# Fitting an antibody to an AMP-binding enzyme domain

The surface this antibody Fv covered was mostly loops, with a little strand and the edge of a helix nearby. It offered a lysine-bearing loop and a patch of leucines flanked by glutamates. The target was an AMP-binding enzyme C-terminal domain-containing protein from a marine sediment metagenome.

Target sequence: MDEDGYITIVDRTKDMIIVSGYKVFSVEVDDKLNKHPAIELCSTVGLPDPDRPGSEIVKLYVLLKKGFEASEETKTDILKFAQENLAKYKVPKIIEILEELPLTSIGKVDKKLLRNK

Starting antibody: VH: EVQLQESGPSLVKPSQTLSLTCSVTGDSLRSYAESWIRKFPGNKLEYMGYISPNGKIFYHPSLKSRISITRDTSKNQYYLQLNSVTTEDTATYYCARGNLDYWGQGTSVTVSS VL: DIVLTQSPATLSVTPGDSVSLSCRASQSVRYRLHWYQQKSHESPRLLIKYVVMLESGIPSRFSGSGSGTDFTLSINSVETEDFGMYFCQQSKTDNETFGGGTKLEIK

The two are predicted to dock like this:
């Protein structure tokens, strides 16, 4: 609004997911779930909840470590780990295993590409 | 502070079997794939293969008829066997974990009459 | 096998110089390209994974770039502890391969 009183824009709000009015910060979910023994890298995004306007669902994208298979057993094990380590509303509803996660030039996961997939 | 340590003979005669052990200590206790890599004289590195936490195995195609990678999870040990060695198998042998972020110190093996 | 070709084979520099090491793959490895340092009498040490991701504890003067078949490791202001061998490695397939290495030595 005002040229003299504006706030420096910080891109942290794009990493926030609204689940039924609760704030979920994707960095927190990513940091906790990266501790799972099968996960090499992971990235959490919010997707619009078709059943609840204004709310999102939590989706997890996963790159697996060497020797783990992209199976329903692996997804179920990751989901169990998430349930044991996160509040219920932060637990991913969808887990998708990818062969590659997109990276930015500075080595961070490109959440914009994952959200528009 | 995970540590890997290779052990085994430093001298093996041609046609014999090379047997090496990788002992893993200092732990976070997460299951990871374990790999064997060797470095030839002249600084050429060769990825030999791995065994995964669920028992999946990969062997380098050129070694497939001669190599065996196994483990004993109760001892936190991994084993390399290479049958019918020749002088061309002279190398430093390494074990490494997972995405090759932790390596043993290596063990030098000479194959000679 | 996916062949990784590193150049130059040897790079002689003075501490403080900035350098770039090349790794070229015979076919696309996408982002599954990693860099290692090996000093004399030591094991290889992972520096950078997935082209650009700096490993914990590695100085920020190291960086990586590239994609597909053409990759670069850069060292901004070489320090005396940086001299040694540098290898690239691909993990696109289970049949992983390493480059032939670049020796970074004091001029």
């Amino acid at each position: 609004m005002d040229e003299d009183g504006y706030i420096t824009i910080v891109d942290r709000t794009k990493d926030m997911i609204i689940v039924s009015g609760y704030k979920v910060f994707s960095v927190e979910v990513d940091d906790k779930l990266n501790k799972h023994p099968a996960i090499e890298l992971c990235s959490t995004v919010g997707l619009p909840d078709p059943d609840r306007p204004g709310s999102e669902i939590v989706k997890l994208y996963v790159l697996l470590k060497k020797g783990f298979e992209a199976s329903e057993e692996t997804k179920t094990d990751i989901l169990k780990f998430a349930q044991e380590n996160l509040a219920k509303y932060k637990v991913p509803k969808i887990i998708e295993i990818l062969e590659e996660l997109p990276l930015t030039s500075i080595g961070k996961v490109d959440k914009k590409l994952l959200r528009n997939k | 502070e995970v540590q890997l340590q290779e052990s085994g003979p430093s001298l093996v005669k041609p046609s014999q079997t090379l047997s090496l052990t990788c002992s893993v200590t200092g732990d976070s206790l997460r299951s990871y794939a374990e790999s064997w890599i060797r470095k030839f004289p002249g600084n050429k590195l060769e990825y030999m293969g791995y065994i995964s936490p669920n028992g999946k195995i990969f062997y380098h195609p050129s070694l497939k008829s001669r190599i065996s990678i196994t483990r004993d999870t109760s001892k936190n040990q991994y084993y390399l066997q290479l049958n019918s060695v020749t002088t061309e198998d002279t190398a430093t042998y390494y074990c490494a974990r997972g995405n090759l972020d932790y390596w043993g110190q290596g063990t030098s093996v000479t194959v000679s009459s | 096998d996916i062949v990784l070709t590193q150049s130059p084979a040897t790079l002689s520099v003075t501490p403080g110089d900035s350098v770039s090491l090349s790794c070229r793959a015979s076919q696309s490895v996408r982002y599954r390209l990693h860099w290692y340092q090996q000093k004399s009498h030591e094991s290889p040490r992972l520096l950078i994974k997935y082209v650009v991701m700096l490993e914990s504890g590695i100085p920020s003067r190291f960086s990586g770039s590239g994609s597909g078949t053409d990759f670069t490791l850069s060292i901004n202001s070489v320090e005396t502890e940086d001299f040694g061998m540098y290898f690239c490695q691909q993990s696109k397939t289970d049949n992983e391969t390493f480059g032939g290495g670049t020796k970074l030595e004091i001029k």

Every structure and binding outcome here was computed, not measured. Numbering runs sequentially along each chain, with antibody residues marked VH or VL and target residues left unprefixed.

In the starting model, VH A33, VH Y47, VH Y50 and VL E96 surrounded the target's K66. The second CDR loop of VL covered L41, L63 and L103, while VL K49 and VL R30 paired with E40 and E100, respectively. A script chose mutations and applied them to the template, meaning the best design so far.

## 1. VH A33L and VL M53I

The predicted effect of VH A33L with VL M53I was strongly negative. VH A33 had rested against K66, and VL M53 against L41, L103 and G107. The variant could not be placed reliably on the target. Leucine may have crowded K66, or branched isoleucine may have fitted the patch less well than flexible methionine.

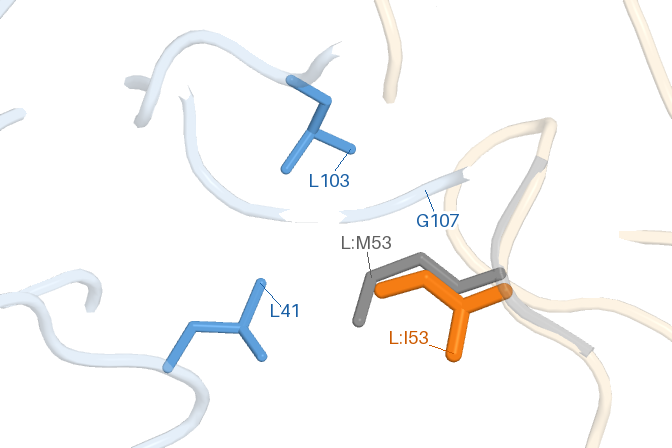
VL M53I overlaid on the template's pose near L41, L103 and G107, with the old side chain gray, the new one orange and target residues blue. Dashes in these pictures mark polar contacts in a single prediction; the discussion ignores those that don't recur across predictions.

## 2. VH R30M/P53I

VH R30M/P53I was expected to be a much weaker binder. VH R30 had hydrogen-bonded to the K35 backbone and touched P37, while VH P53 lay against F68. No trustworthy complex emerged. Methionine cannot donate arginine's side-chain hydrogen bond, and replacing proline may have loosened its loop.

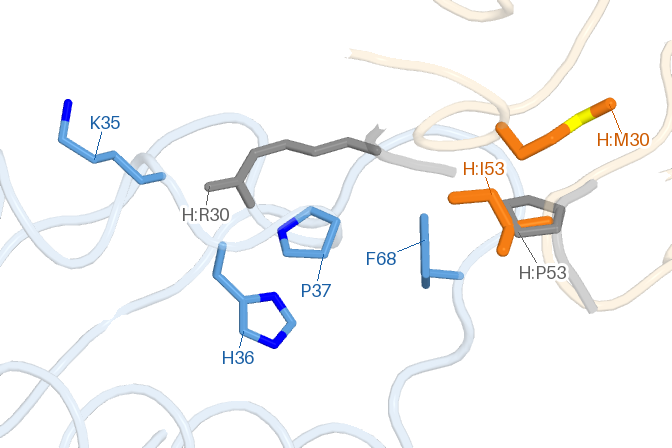
VH R30M/P53I overlaid on the template's pose beside K35, H36, P37 and F68.

## 3. VH S35R and VL M53E

Combining VH S35R with VL M53E had a large negative predicted effect. The binding geometry became uncertain. VH S35 had only grazed K66, so arginine may have brought bulk and positive charge too near that lysine. Glutamate at VL 53 also put a charge where methionine had covered hydrophobic L41 and L103.

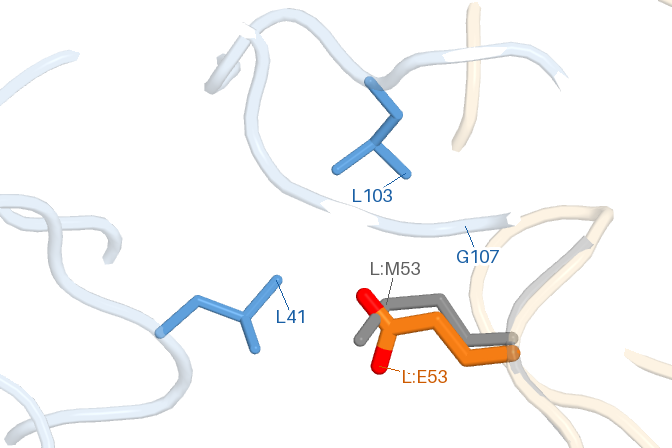
VL M53E overlaid on the template's pose with L41, L103 and G107.

## 4. VH S31I/N54K

For VH S31I/N54K, the predicted effect was positive, and this design became the template. VH N54 had scarcely reached G67, whereas the longer, positively charged lysine formed a salt bridge with E73 on the helix. VH 31 stayed peripheral, brushing P37 and F68 as serine and only F68 as isoleucine, though neighboring VH Y32 gained contact with P37. The salt bridge is a plausible explanation, but neither mutation was tested alone.

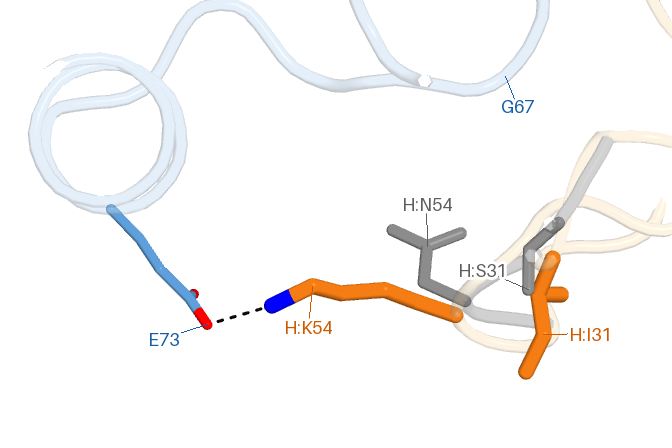
VH S31I/N54K with target residues G67 and E73.

## 5. VH Y32E and VL Y50H

VH Y32E with VL Y50H left predicted binding about the same, so the template was kept. VH 32 gave up P37 but stayed against K65, now with a salt bridge. Histidine at VL 50 lost tyrosine's contact with L63, while still touching L41 and hydrogen-bonding to E40. VH S35 also gained a hydrogen bond to K66. Polar gains may have balanced the lost packing.

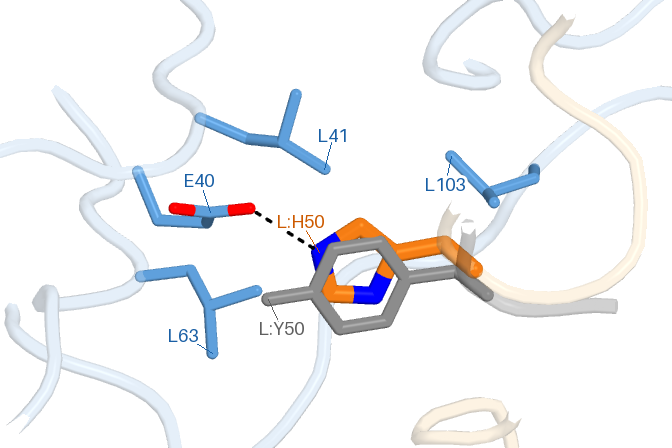
VL Y50H among E40, L41, L63 and L103.

## 6. VH I31V and VL Y50D

A far weaker binder was expected from VH I31V with VL Y50D. VH I31 had only skimmed F68, but VL Y50 had lain across E40, L41 and L63. With no dependable pose, the cause remains an inference: aspartate removed the ring and would have set a negative charge beside E40.

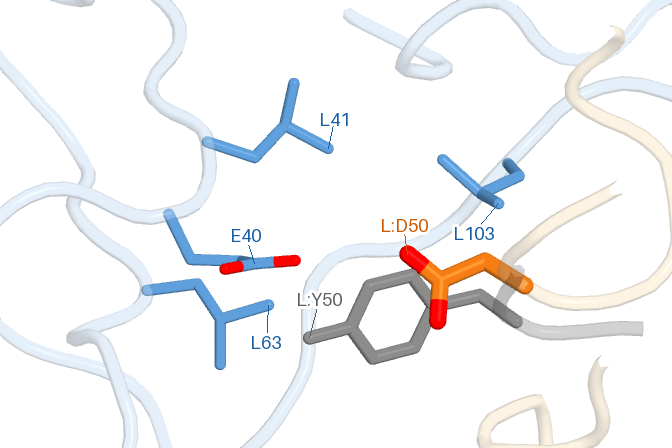
VL Y50D with E40, L41, L63 and L103.

## 7. VL K49E

On its own, VL K49E had a strongly negative predicted effect. This framework lysine had formed a salt bridge with E40, and glutamate left two negative charges close together. Contacts also shifted across VH, which gained some at G67 and K66 but lost others at P37 and the K66 backbone. Exchanging attraction for repulsion most likely drove the decline.

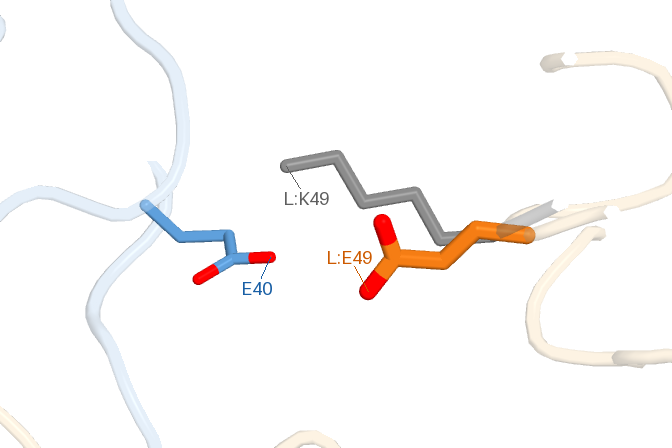
VL K49E next to the target's E40.

## 8. VH S35R and VL R30V

The design carrying VH S35R and VL R30V was expected to bind much more weakly. Its placement was unreliable. Valine could not preserve the salt bridge from VL R30 to E100, and arginine again replaced the small serine near K66. Both designs containing VH S35R fared badly, but each carried another suspect mutation.

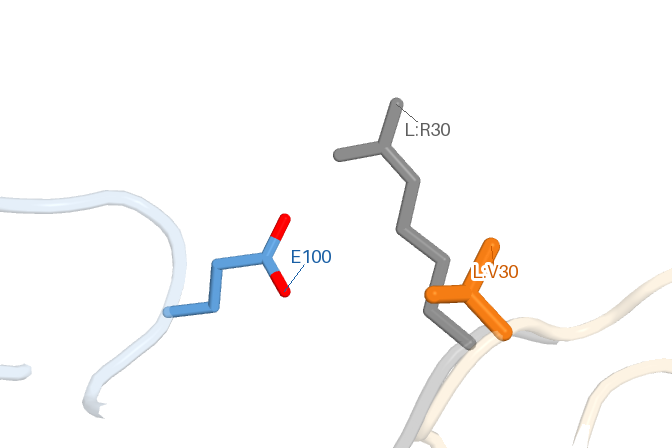
VL R30V overlaid on the template's pose near E100.

## 9. VH Y50Q/P53W

The predicted effect of VH Y50Q/P53W was sharply negative. VH Y50 had leaned on K66, and VH P53 on G67 and F68. The variant found no convincing binding mode. Glutamine removed an aromatic surface suited to lysine's long hydrocarbon stem, and tryptophan may have been too large for proline's place.

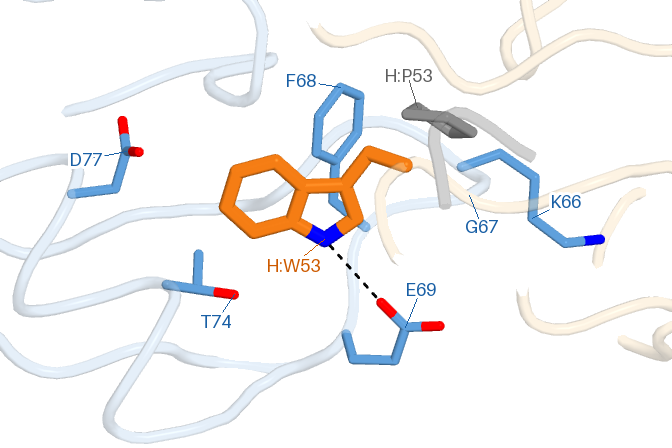
VH P53W with K66, G67, F68, E69, T74 and D77.

## 10. VH L29V

VH L29V was expected to be a stronger binder and was carried forward as the template. Neither leucine nor valine made a lasting contact with the target, so the contacts do not explain the gain. The smaller side chain may have changed how the first CDR loop of VH settled.

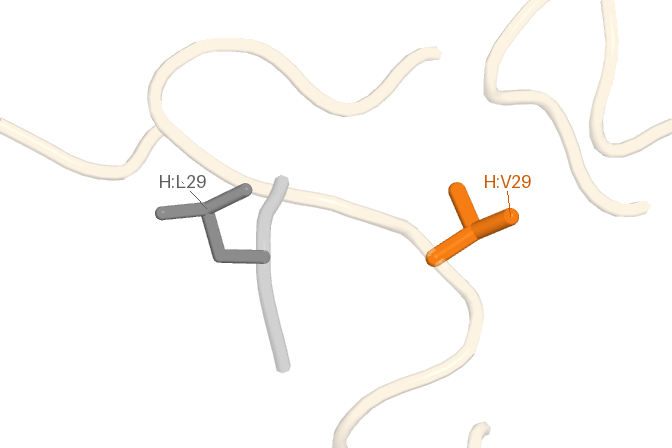
VH L29V with the earlier binder overlaid on the new pose and no target residue close enough to draw.

## 11. VH S35T/L100V

VH S35T/L100V produced a large negative predicted effect. Both original residues had lightly touched K66, and neither replacement kept a consistent target contact. The hydrogen bonds from VH Y47 to K66 and from VL Y50 to E40 disappeared. New salt bridges, from VH K56 to E69 and VL D94 to K66, evidently did not compensate. Even conservative mutations may have reshaped the pocket around K66.

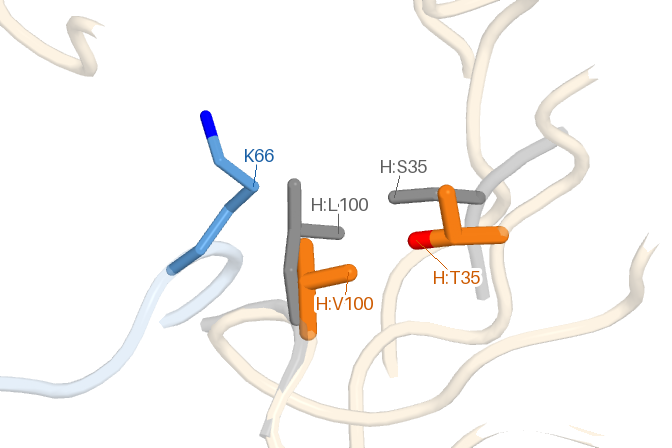
VH S35T/L100V around the target's K66.

## 12. VL Y31M/S91D

With VL Y31M/S91D, the predicted effect was positive, and both mutations joined the template. VL Y31 had only brushed E100, whereas methionine nestled against both L63 and E100. VL 91 had no persistent target contact before or after, and VH N99 lost a hydrogen bond to E40. Better coverage of the leucine patch is a reasonable explanation, although an indirect contribution from the aspartate cannot be excluded.

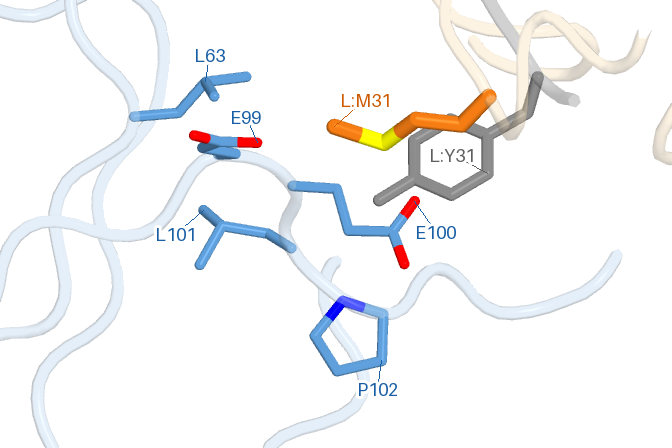
VL Y31M beside L63, E99, E100, L101 and P102.

## 13. VH I31L and VL Y50Q

A weaker binder was expected from VH I31L with VL Y50Q. VH I31 by now rested on P37, and leucine did the same. At VL 50, glutamine gave up tyrosine's hydrogen bond to E40 and its close fit against E40, L41 and L63, merely grazing L63 and L103. VL M31 lost its packing, and VH Y32 came away from K65. VH N99 regained its bond to E40 and VL M53 reached G107, but the losses apparently mattered more.

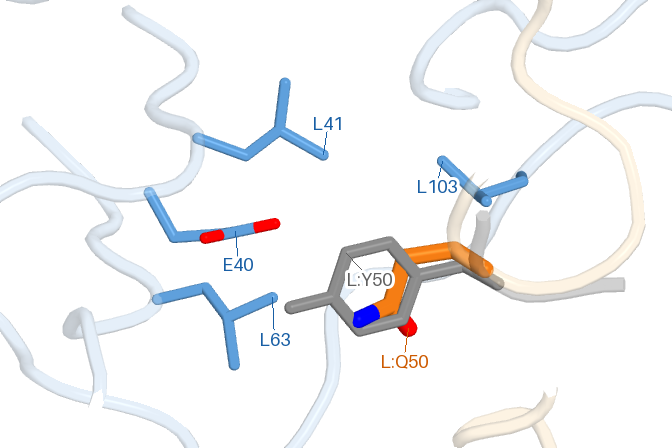
VL Y50Q near E40, L41, L63 and L103.

## 14. VH A33W

The single mutation VH A33W had a strongly negative predicted effect. Alanine had sat directly against K66, and with tryptophan no credible pose was found. Together with design 1, which included leucine here, this suggested little room for a larger side chain.

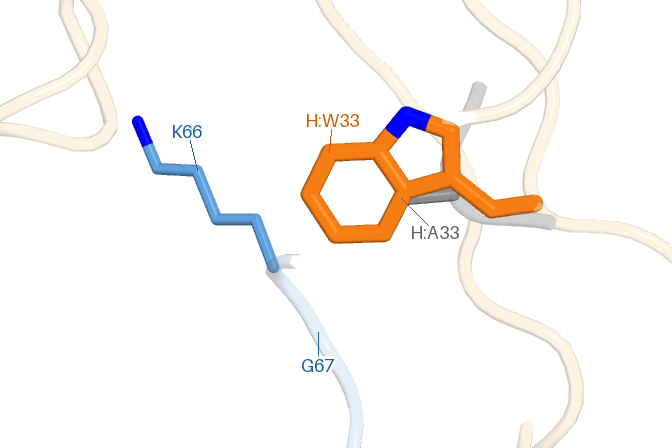
VH A33W with K66 and G67.

## 15. VH Y32S/N99D

VH Y32S/N99D was expected to be a far weaker binder. Serine lost tyrosine's contacts with P37 and K65. VH N99 had hydrogen-bonded to the K66 backbone, whereas aspartate placed a negative charge near E40. The hydrogen bonds from VH Y47 to K66 and VL Y50 to E40 also vanished, as did the contact between VH P53 and G67. Lost packing and repulsion may both have contributed.

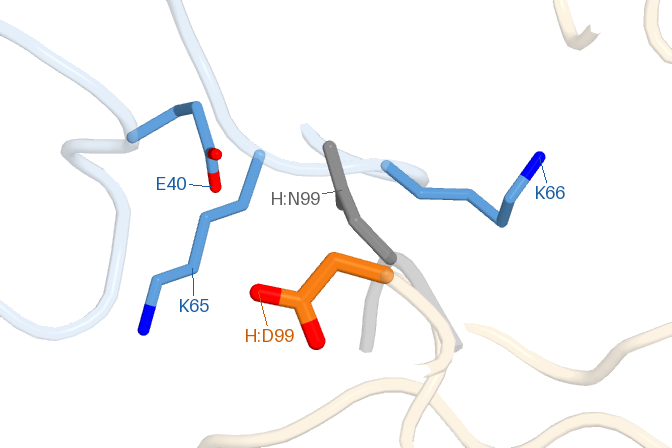
VH N99D with E40, K65 and K66.

## The resulting antibody

Design 12 was the overall best, carrying VH L29V/S31I/N54K and VL Y31M/S91D. It was expected to be a much stronger binder than the starting antibody, and its interface was predicted with confidence.

Final sequence: VH: EVQLQESGPSLVKPSQTLSLTCSVTGDSVRIYAESWIRKFPGNKLEYMGYISPKGKIFYHPSLKSRISITRDTSKNQYYLQLNSVTTEDTATYYCARGNLDYWGQGTSVTVSS VL: DIVLTQSPATLSVTPGDSVSLSCRASQSVRMRLHWYQQKSHESPRLLIKYVVMLESGIPSRFSGSGSGTDFTLSINSVETEDFGMYFCQQDKTDNETFGGGTKLEIK

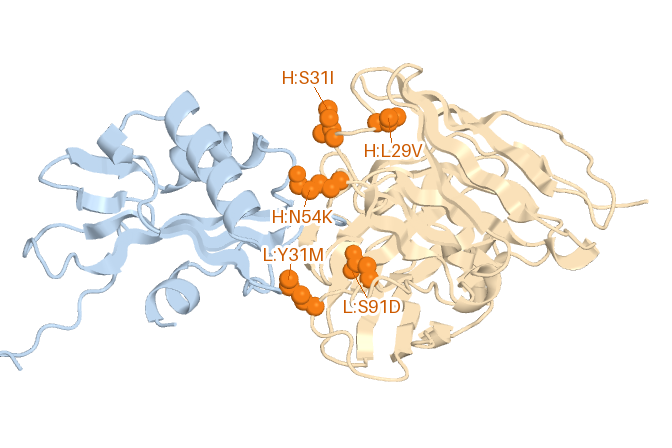
The final complex, with the target pale blue, the antibody pale orange and side chains that differ from the start as orange spheres.

## What this target wants from a binder

The predictions favored a snug pocket for K66: small VH A33, aromatic VH Y50, a hydrogen bond from VH Y47 and a negative charge from VL E96. Compact VH P53 covered the adjoining G67 and F68. Designs that enlarged VH 33 or VH 35, or replaced VH P53, all fared poorly, though only VH A33W was tested alone.

The target's glutamates were best met by positive charges, with VL K49 at E40, VL R30 at E100 and VH K54 at E73. The evidence was most direct for VL K49. Acidic residues near E40 look worth avoiding, since every design with one at VL 49, VL 50 or VH 99 was predicted to bind far more weakly.

Over the leucine patch, the models favored hydrophobic VL M31, VL V52 and VL M53, plus a ring at VL 50 able to hydrogen-bond to E40. Tyrosine filled that role, and histidine was tolerated in one paired design. The predicted gains came from leaving the established core intact and adjusting the residues around it.